# Mutational analysis of a nanobody designed against pyrimidine/purine nucleoside phosphorylase

A lysine projects from a β-strand of pyrimidine/purine nucleoside phosphorylase, the target, marking a site where charged and hydrophobic side chains lie close together. The binder is a 118-residue nanobody that meets this site with its three CDR loops and part of its framework. All structures and binding outcomes described here are computed, not measured.

Target sequence: MSQFENVTIIKKANVYYDGKVTSRSILFQDGSKKTLGILMPGQYDFGTDEKEIMEILDGELLVKLPGQEVWSEIKGGQSFEVPAKSRFQMDVKKISDYCCSYIQNS

Starting binder: EVQLVESGGGLVQPGGSLRLSCAASGYTDDINETGWYRQAPGKGREFVAAIYGEDVTNYADSVKGRFTISRDNSKNTVYLQMNSLRAEDTAVYYCAAAGRDRPGEKYWGQGTQVTVSS

Here is the predicted structure of the unmutated complex.
């Protein structure tokens, strides 16, 4: 889907790594949450509590997922999953536009 | 760096009410999301309710109209008022908080038991 309808947007942004990674939280009527954001080129380490689906809408990065020794290439139009309660690393090569979905047990 | 302490759990009859409290301490300046999750025996942890910023709230469908989340900034405390309780609300309830600088990582409390039983 290229758009969200009937959502609440939290106006104040989330800001990480001195502004190199940003997002805004999007709340859905069913209680679920996603974030939309930008990744500037750079290297980042993020943790998870919930399982995440990272959709890269545009851009290019390498991702190192939990338990993997190698980096996988992700380009615009591709996505990857990160297990709950884990950590992953990204090496962002081009400015990347992303949507993160937080997968709750239900 | 942030500690969360839940209180207010207990045993209650169906149709009854409880108010849970989540007191936050430590460096809380960046906390902009505080919520409640629950875990029933044999099930995964599920979202219940959250409050974002000062007063934007979000609820799971299963609790809408029965539960109300609120906060008292003067006490760094978030409340969950649970009304019209049902047997299926029985669970350990956990408070969780997230900062604007830590997307996807939350601070968690130790949990408080809520039991709805005749």
């Amino acid at each position: 889907m290229s758009q969200f309808e009937n959502v609440t947007i939290i106006k104040k942004a989330n800001v990480y790594y001195d502004g190199k990674v940003t997002s805004r939280s999007i709340l859905f009527q069913d209680g679920s949450k996603k974030t939309l954001g930008i990744l500037m080129p750079g290297q980042y380490d993020f943790g998870t509590d919930e399982k995440e689906i990272m959709e890269i809408l545009d851009g290019e990065l390498l991702v190192k997922l939990p338990g993997q020794e190698v980096w996988s290439e992700i380009k615009g139009g591709q996505s990857f999953e990160v297990p709950a309660k884990s950590r992953f690393q990204m090496d962002v090569k081009k400015i990347s536009d992303y949507c993160c979905s937080y997968i709750q047990n239900s | 760096e942030v500690q969360l302490v839940e209180s207010g759990g207990g045993l209650v009859q169906p149709g009854g009410s409880l108010r849970l409290s989540c007191a936050a301490s430590g460096y809380t300046d960046d906390i902009n999301e505080t919520g409640w999750y629950r875990q029933a025996p044999g099930k995964g942890r599920e979202f219940v309710a959250a409050i974002y910023g000062e007063d934007v709230t979000n609820y799971a469908d299963s609790v809408k109209g029965r539960f109300t989340i609120s906060r008292d900034n003067s006490k760094n405390t978030v409340y969950l008022q649970m009304n019209s309780l049902r047997a299926e609300d029985t669970a350990v309830y956990y408070c969780a908080a997230a900062g604007r600088d830590r997307p996807g990582e939350k601070y968690w409390g130790q949990g408080t038991q809520v039991t709805v039983s005749s």

Numbering is sequential along each chain and follows no antibody scheme. Each design mutates the current lead, initially the starting binder, and is compared with it.

Design 1. E105L replaces a CDR3 glutamate that packs against target Gly47 and forms a salt bridge with target Arg87. The variant shows a large loss of predicted affinity and is dropped. It has no reliable bound structure. Leucine cannot pair with arginine, so the lost salt bridge is a plausible cause.

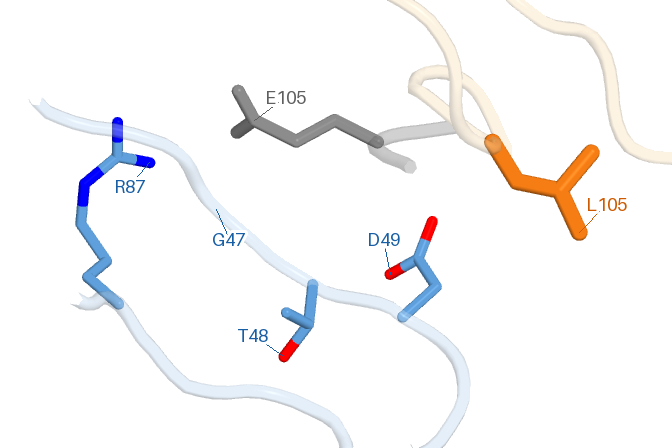
E105L overlaid on the earlier pose, with the old side chain in gray, the new one in orange, and target Gly47, Thr48, Asp49 and Arg87 in blue. The close-ups each come from a single predicted structure, whose polar contacts are dashed; a bond that most other predictions lack is treated as absent in the text.

Design 2. R100S shortens a CDR3 arginine that rests on target Lys12 and hydrogen bonds to the backbones of Ala13 and Val15. The binder bearing it is predicted to hold the target about as well as the current lead, which stays. Serine only grazes target Val15 and Tyr16, while binder Pro103 gains contacts with target Tyr17 and Gly47 and a few others are lost. The arginine's contacts appear dispensable or readily offset.

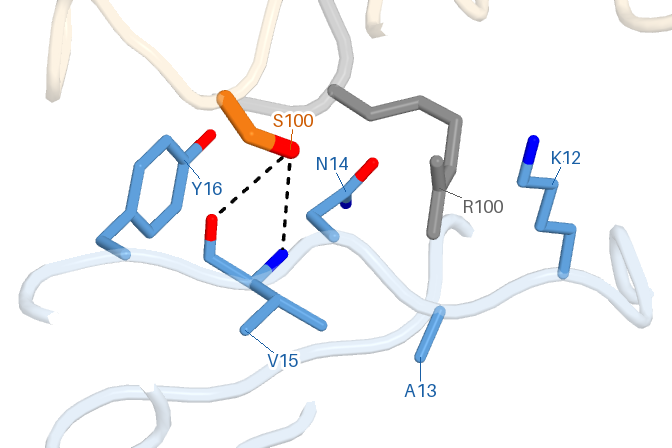
R100S with target Lys12, Ala13, Asn14, Val15 and Tyr16.

Design 3. Y52T removes a CDR2 ring that lies against target Ile10, Leu27 and Lys33. The computed verdict is strongly detrimental, and Tyr52 is kept. The variant cannot be placed on the target with confidence. Threonine is probably too short to cover the hydrophobic patch formed by these side chains.

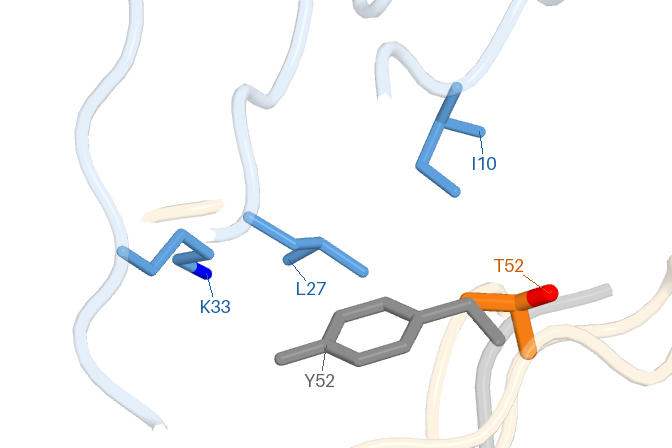
Y52T overlaid on the earlier pose, with target Ile10, Leu27 and Lys33.

Design 4. G104A adds a methyl group to a CDR3 glycine whose backbone hydrogen bonds with that of target Asp49. The variant is predicted to engage the target about as strongly as the current lead and is not adopted. The backbone bond survives, with minor gains and losses elsewhere, suggesting that a methyl fits but adds little.

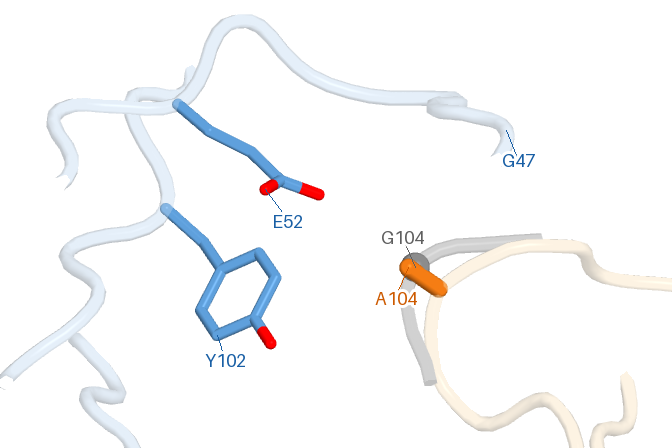
G104A with target Gly47, Glu52 and Tyr102.

Design 5. P103R replaces a CDR3 proline that packs against target Tyr16 and Phe46. The mutation improves predicted binding, and this design becomes the current lead. Arginine retains both aromatic contacts and adds a salt bridge with target Glu52. Its long aliphatic stem probably takes over the proline's packing while carrying a positive charge to the carboxylate.

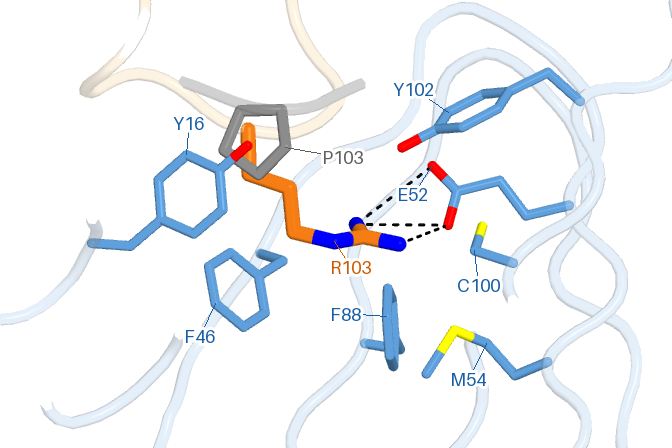
P103R with target Tyr16, Phe46, Glu52 and Phe88.

Design 6. E105G removes the side chain that contacts target Gly47 and Arg87. This pushes predicted binding sharply downward, and the current lead is unchanged. No dependable pose emerges. Since glycine adds no bulk, the result points to the missing glutamate more than to crowding.

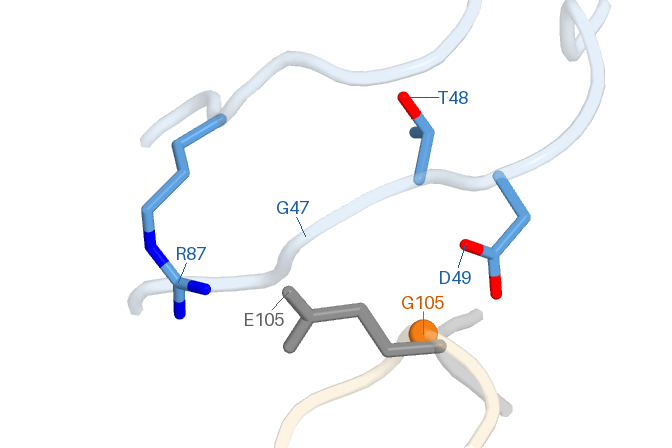
E105G with target Gly47, Thr48, Asp49 and Arg87.

Design 7. E105M exchanges the same glutamate, the partner of target Arg87, for a flexible, uncharged side chain. Predicted affinity falls steeply, and the mutation is discarded. The binding mode is again uncertain. Methionine has comparable reach, so length without charge appears insufficient.

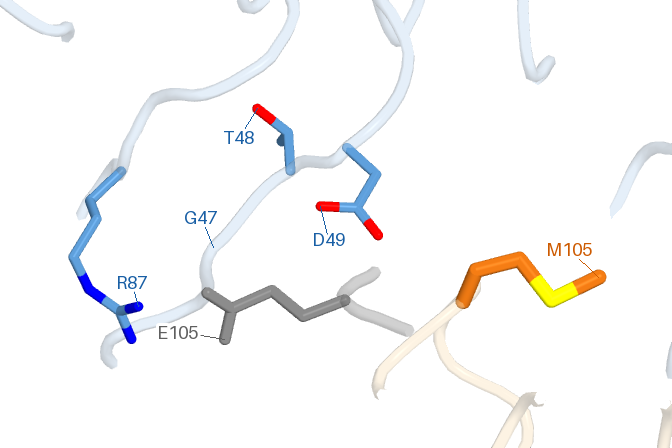
E105M overlaid on the earlier pose, with target Gly47, Asp49 and Arg87.

Design 8. E105V puts a short, branched residue in place of the glutamate beside target Gly47 and Arg87. This binder is expected to hold the target far less well than the current lead and is set aside. It finds no convincing placement, consistent with valine offering the arginine neither charge nor a hydrogen bond.

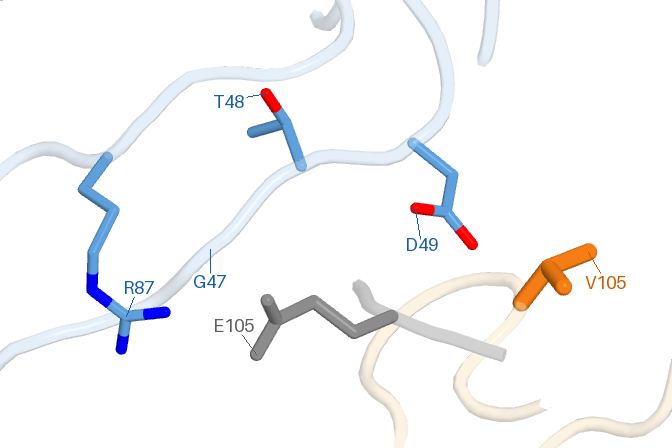
E105V overlaid on the earlier pose, with target Gly47, Asp49 and Arg87.

Design 9. E105S trades the carboxylate that pairs with target Arg87 for a small hydroxyl group. The computed effect is detrimental, though less severe than for the earlier mutations here, and Glu105 stays. Serine lightly brushes target Gly47, Thr48 and Asp49 and makes no bond to Arg87. A small polar group may suit these surroundings better than a hydrophobic one, without replacing the salt bridge.

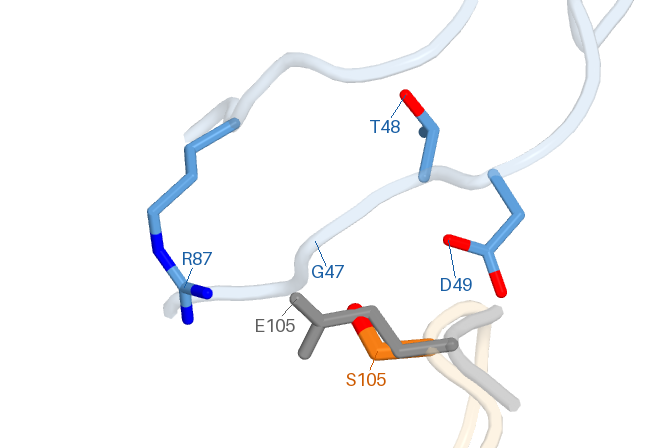
E105S with target Gly47, Thr48, Asp49 and Arg87.

Design 10. R100K keeps the charge of the arginine that contacts target Lys12, Ala13 and Val15. The variant engages the target about as strongly as the current lead in the prediction and is not carried forward. Lysine makes only glancing contact with target Val15 and Tyr16. Elsewhere, binder Glu105 gains a backbone bond to target Gly47, and binder Lys106 loses its salt bridge with target Glu50. With serine also tolerated, position 100 seems to depend little on its side chain.

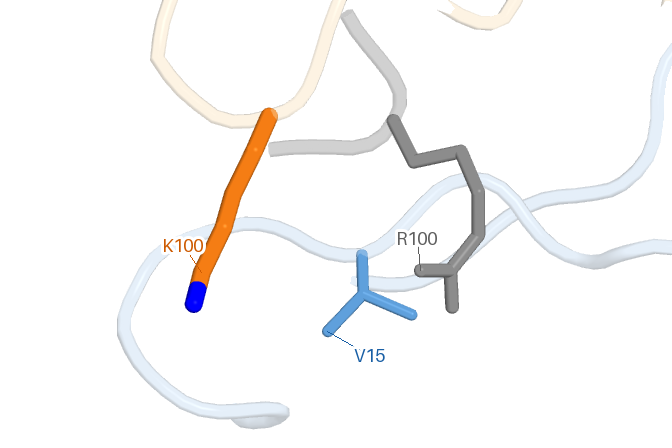
R100K with target Val15, the old binder overlaid on the new pose.

Design 11. N58R lengthens a CDR2 residue that packs against target Gly31 and hydrogen bonds to its backbone. The mutation is predicted to improve binding and joins P103R in the current lead. Arginine preserves both interactions and extends its packing to target Lys33. The added contact surface presumably outweighs the proximity of two positive charges.

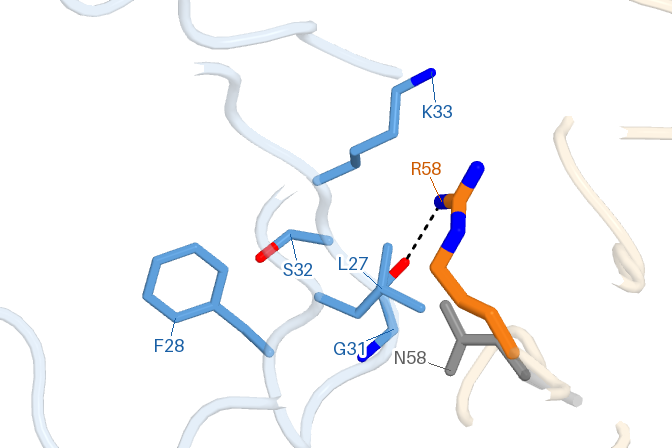
N58R with target Leu27, Gly31, Ser32 and Lys33.

Design 12. R103P restores proline in place of the arginine that contacts target Tyr16, Phe46 and Glu52. It drives predicted binding far downward, so Arg103 remains. Proline still packs against both rings but cannot form the Glu52 salt bridge, which supports that bridge as the source of the benefit in design 5.

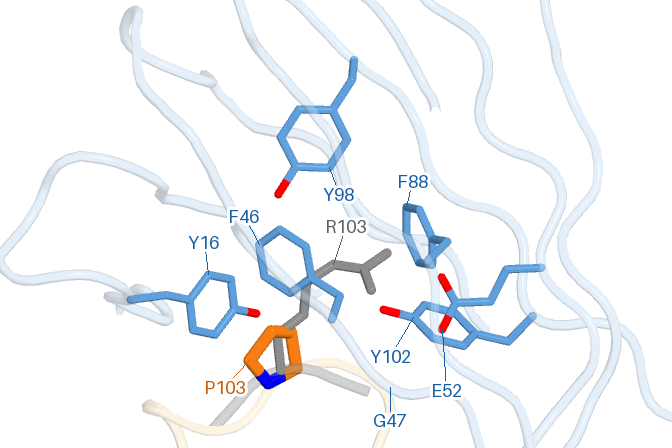
R103P with target Tyr16, Phe46, Glu52 and Phe88.

Design 13. E33R reverses the charge of a CDR1 glutamate that forms a salt bridge with target Lys33. The result is a large loss of predicted affinity, and the mutation is rejected. The complex has no well-defined pose. Attraction to the lysine probably turns into repulsion, close to where binder Arg58 already places a positive charge.

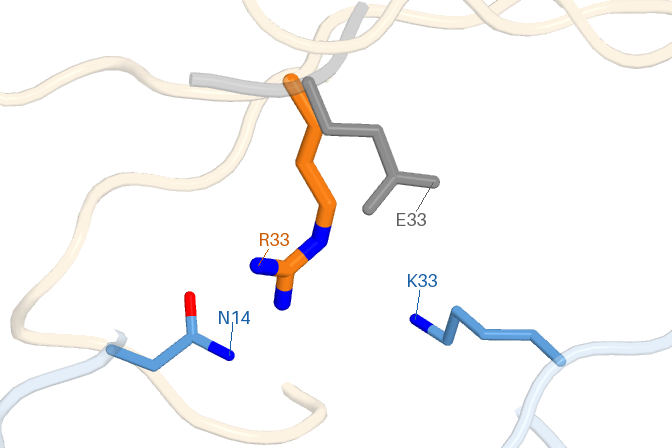
E33R with target Asn14 and Lys33.

Design 14. A98K introduces a long, basic side chain at a CDR3 position with no consistent target contact. The binder bearing it is predicted to hold the target better and becomes the current lead. The lysine only skims target Asn14. Binder Arg103 gains packing against target Phe88, while binder Asn32 loses a hydrogen bond to target Asn14. These contacts do not clearly explain the gain, which may reflect a small adjustment of CDR3.

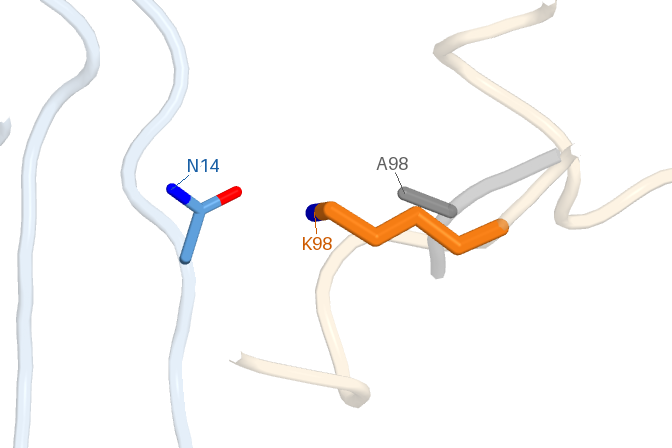
A98K with target Asn14.

Design 15. E105F places an aromatic ring at the position that pairs with target Arg87 and rests on Gly47. The computed verdict is strongly detrimental, and the current lead stands. No trustworthy complex is obtained. Phenyl rings can stack against arginine, but this one does not appear to substitute for the carboxylate.

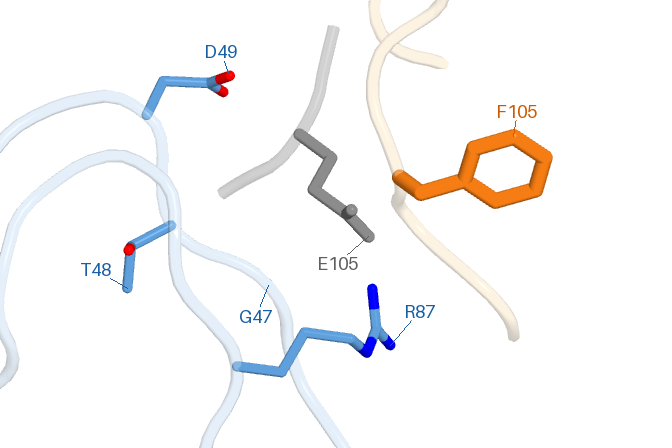
E105F with target Gly47, Thr48, Asp49 and Arg87.

Design 16. K106Y replaces a CDR3 lysine that forms a salt bridge with target Glu50 and bonds through its backbone to target Asp49. The variant is predicted to engage the target more strongly and takes over as the current lead. Tyrosine keeps the backbone bond and gives up the salt bridge for a hydrogen bond to target Lys33. Binder Tyr37, in the framework, now packs against Glu50, and binder Lys98 lies near target Lys33. The new contacts likely more than repay the lost bridge and this closeness of like charges.

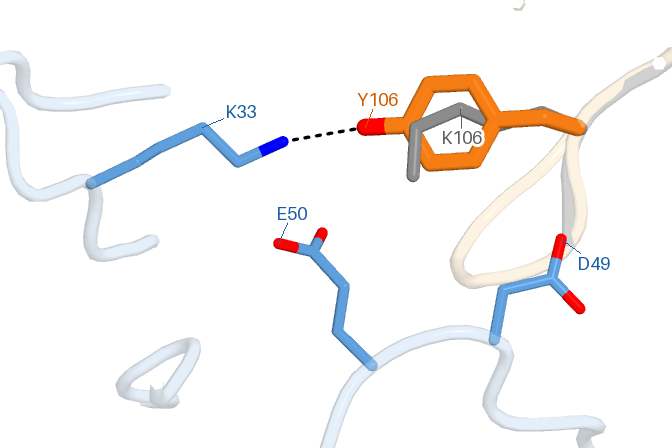
K106Y with target Lys33, Asp49 and Glu50.

Design 17. G104I adds a branched side chain to the glycine that bonds to the backbone of target Asp49. It severely impairs predicted binding and is not retained. The variant has no credible pose. A position that accepted alanine may lack room for isoleucine, or may need a backbone shape that branching disfavors.

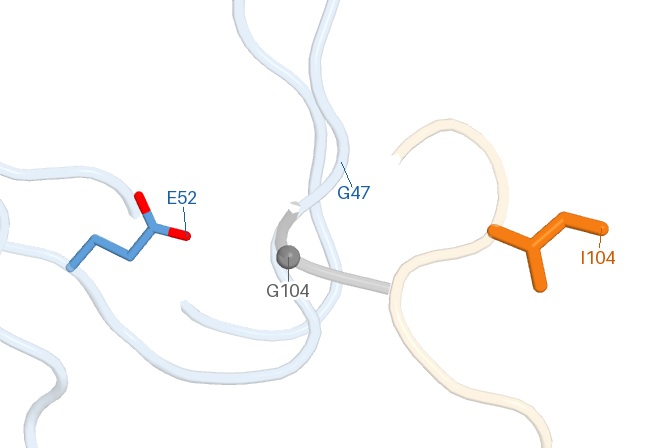
G104I overlaid on the earlier pose, with target Gly47 and Glu52.

Design 18. G104R gives the same glycine, paired with the backbone of target Asp49, a long, charged side chain. Predicted binding is pushed steeply downward, and Gly104 is kept. The placement is again unresolved. That two chemically different large residues share this result suggests a limit on size.

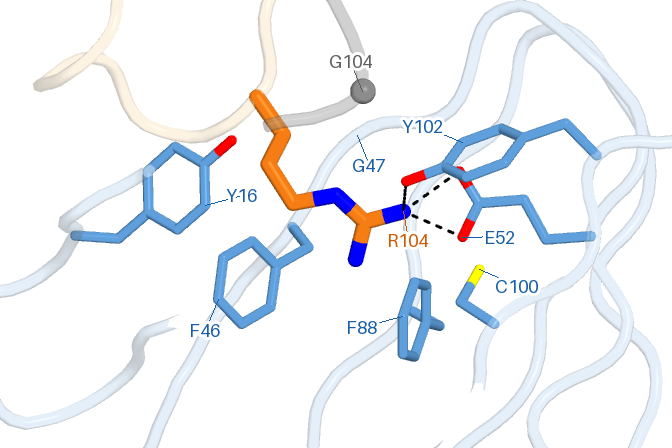
G104R with target Tyr16, Phe46, Gly47 and Glu52.

Design 19. E105R reverses the charge of the glutamate that contacts target Gly47 and Arg87. The variant shows a large loss of predicted affinity, leaving the current lead in place. The new arginine still packs against Gly47 but sets its charge near Arg87, and binder Arg103 loses contact with target Phe88. Every replacement tried here removes the negative charge and lowers predicted binding, which makes the lost salt bridge the likely common cause.

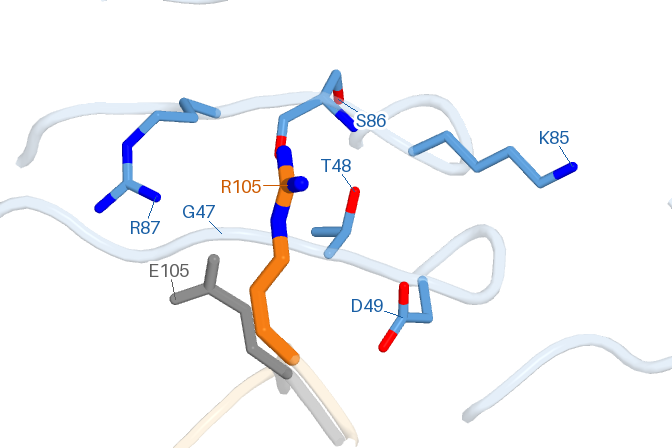
E105R with target Gly47, Asp49, Lys85 and Arg87.

The best design overall is design 16, which carries N58R+A98K+P103R+K106Y. Its predicted binding is far better than that of the starting binder, and its interface is modelled with confidence.

Final binder: EVQLVESGGGLVQPGGSLRLSCAASGYTDDINETGWYRQAPGKGREFVAAIYGEDVTRYADSVKGRFTISRDNSKNTVYLQMNSLRAEDTAVYYCAAKGRDRRGEYYWGQGTQVTVSS

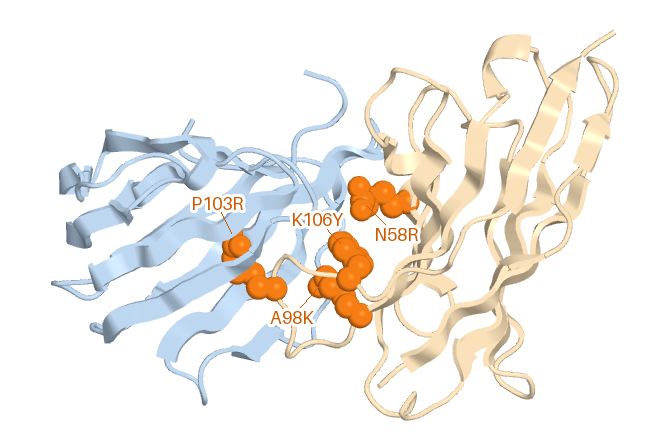
The whole final complex, with the target in pale blue, the binder in pale orange and the side chains that differ from the start as orange spheres.

The predictions favor a binder that complements three charges on this target: glutamate at position 105 for target Arg87, glutamate at 33 for target Lys33, and arginine at 103 for target Glu52, with its stem against target Tyr16, Phe46 and Phe88. They also favor a large ring such as tyrosine at 52 over target Ile10 and Leu27, and glycine or alanine at 104, where the backbone meets target Asp49. Arginine at 58 and tyrosine at 106 add contacts with target Lys33, and lysine at 98 is preferred to alanine for less evident reasons. Position 100 accepts arginine, lysine or serine. The changes to avoid are removing the negative charge at 105, reversing it at 33, returning to proline at 103, shrinking the ring at 52 and adding a bulky side chain at 104.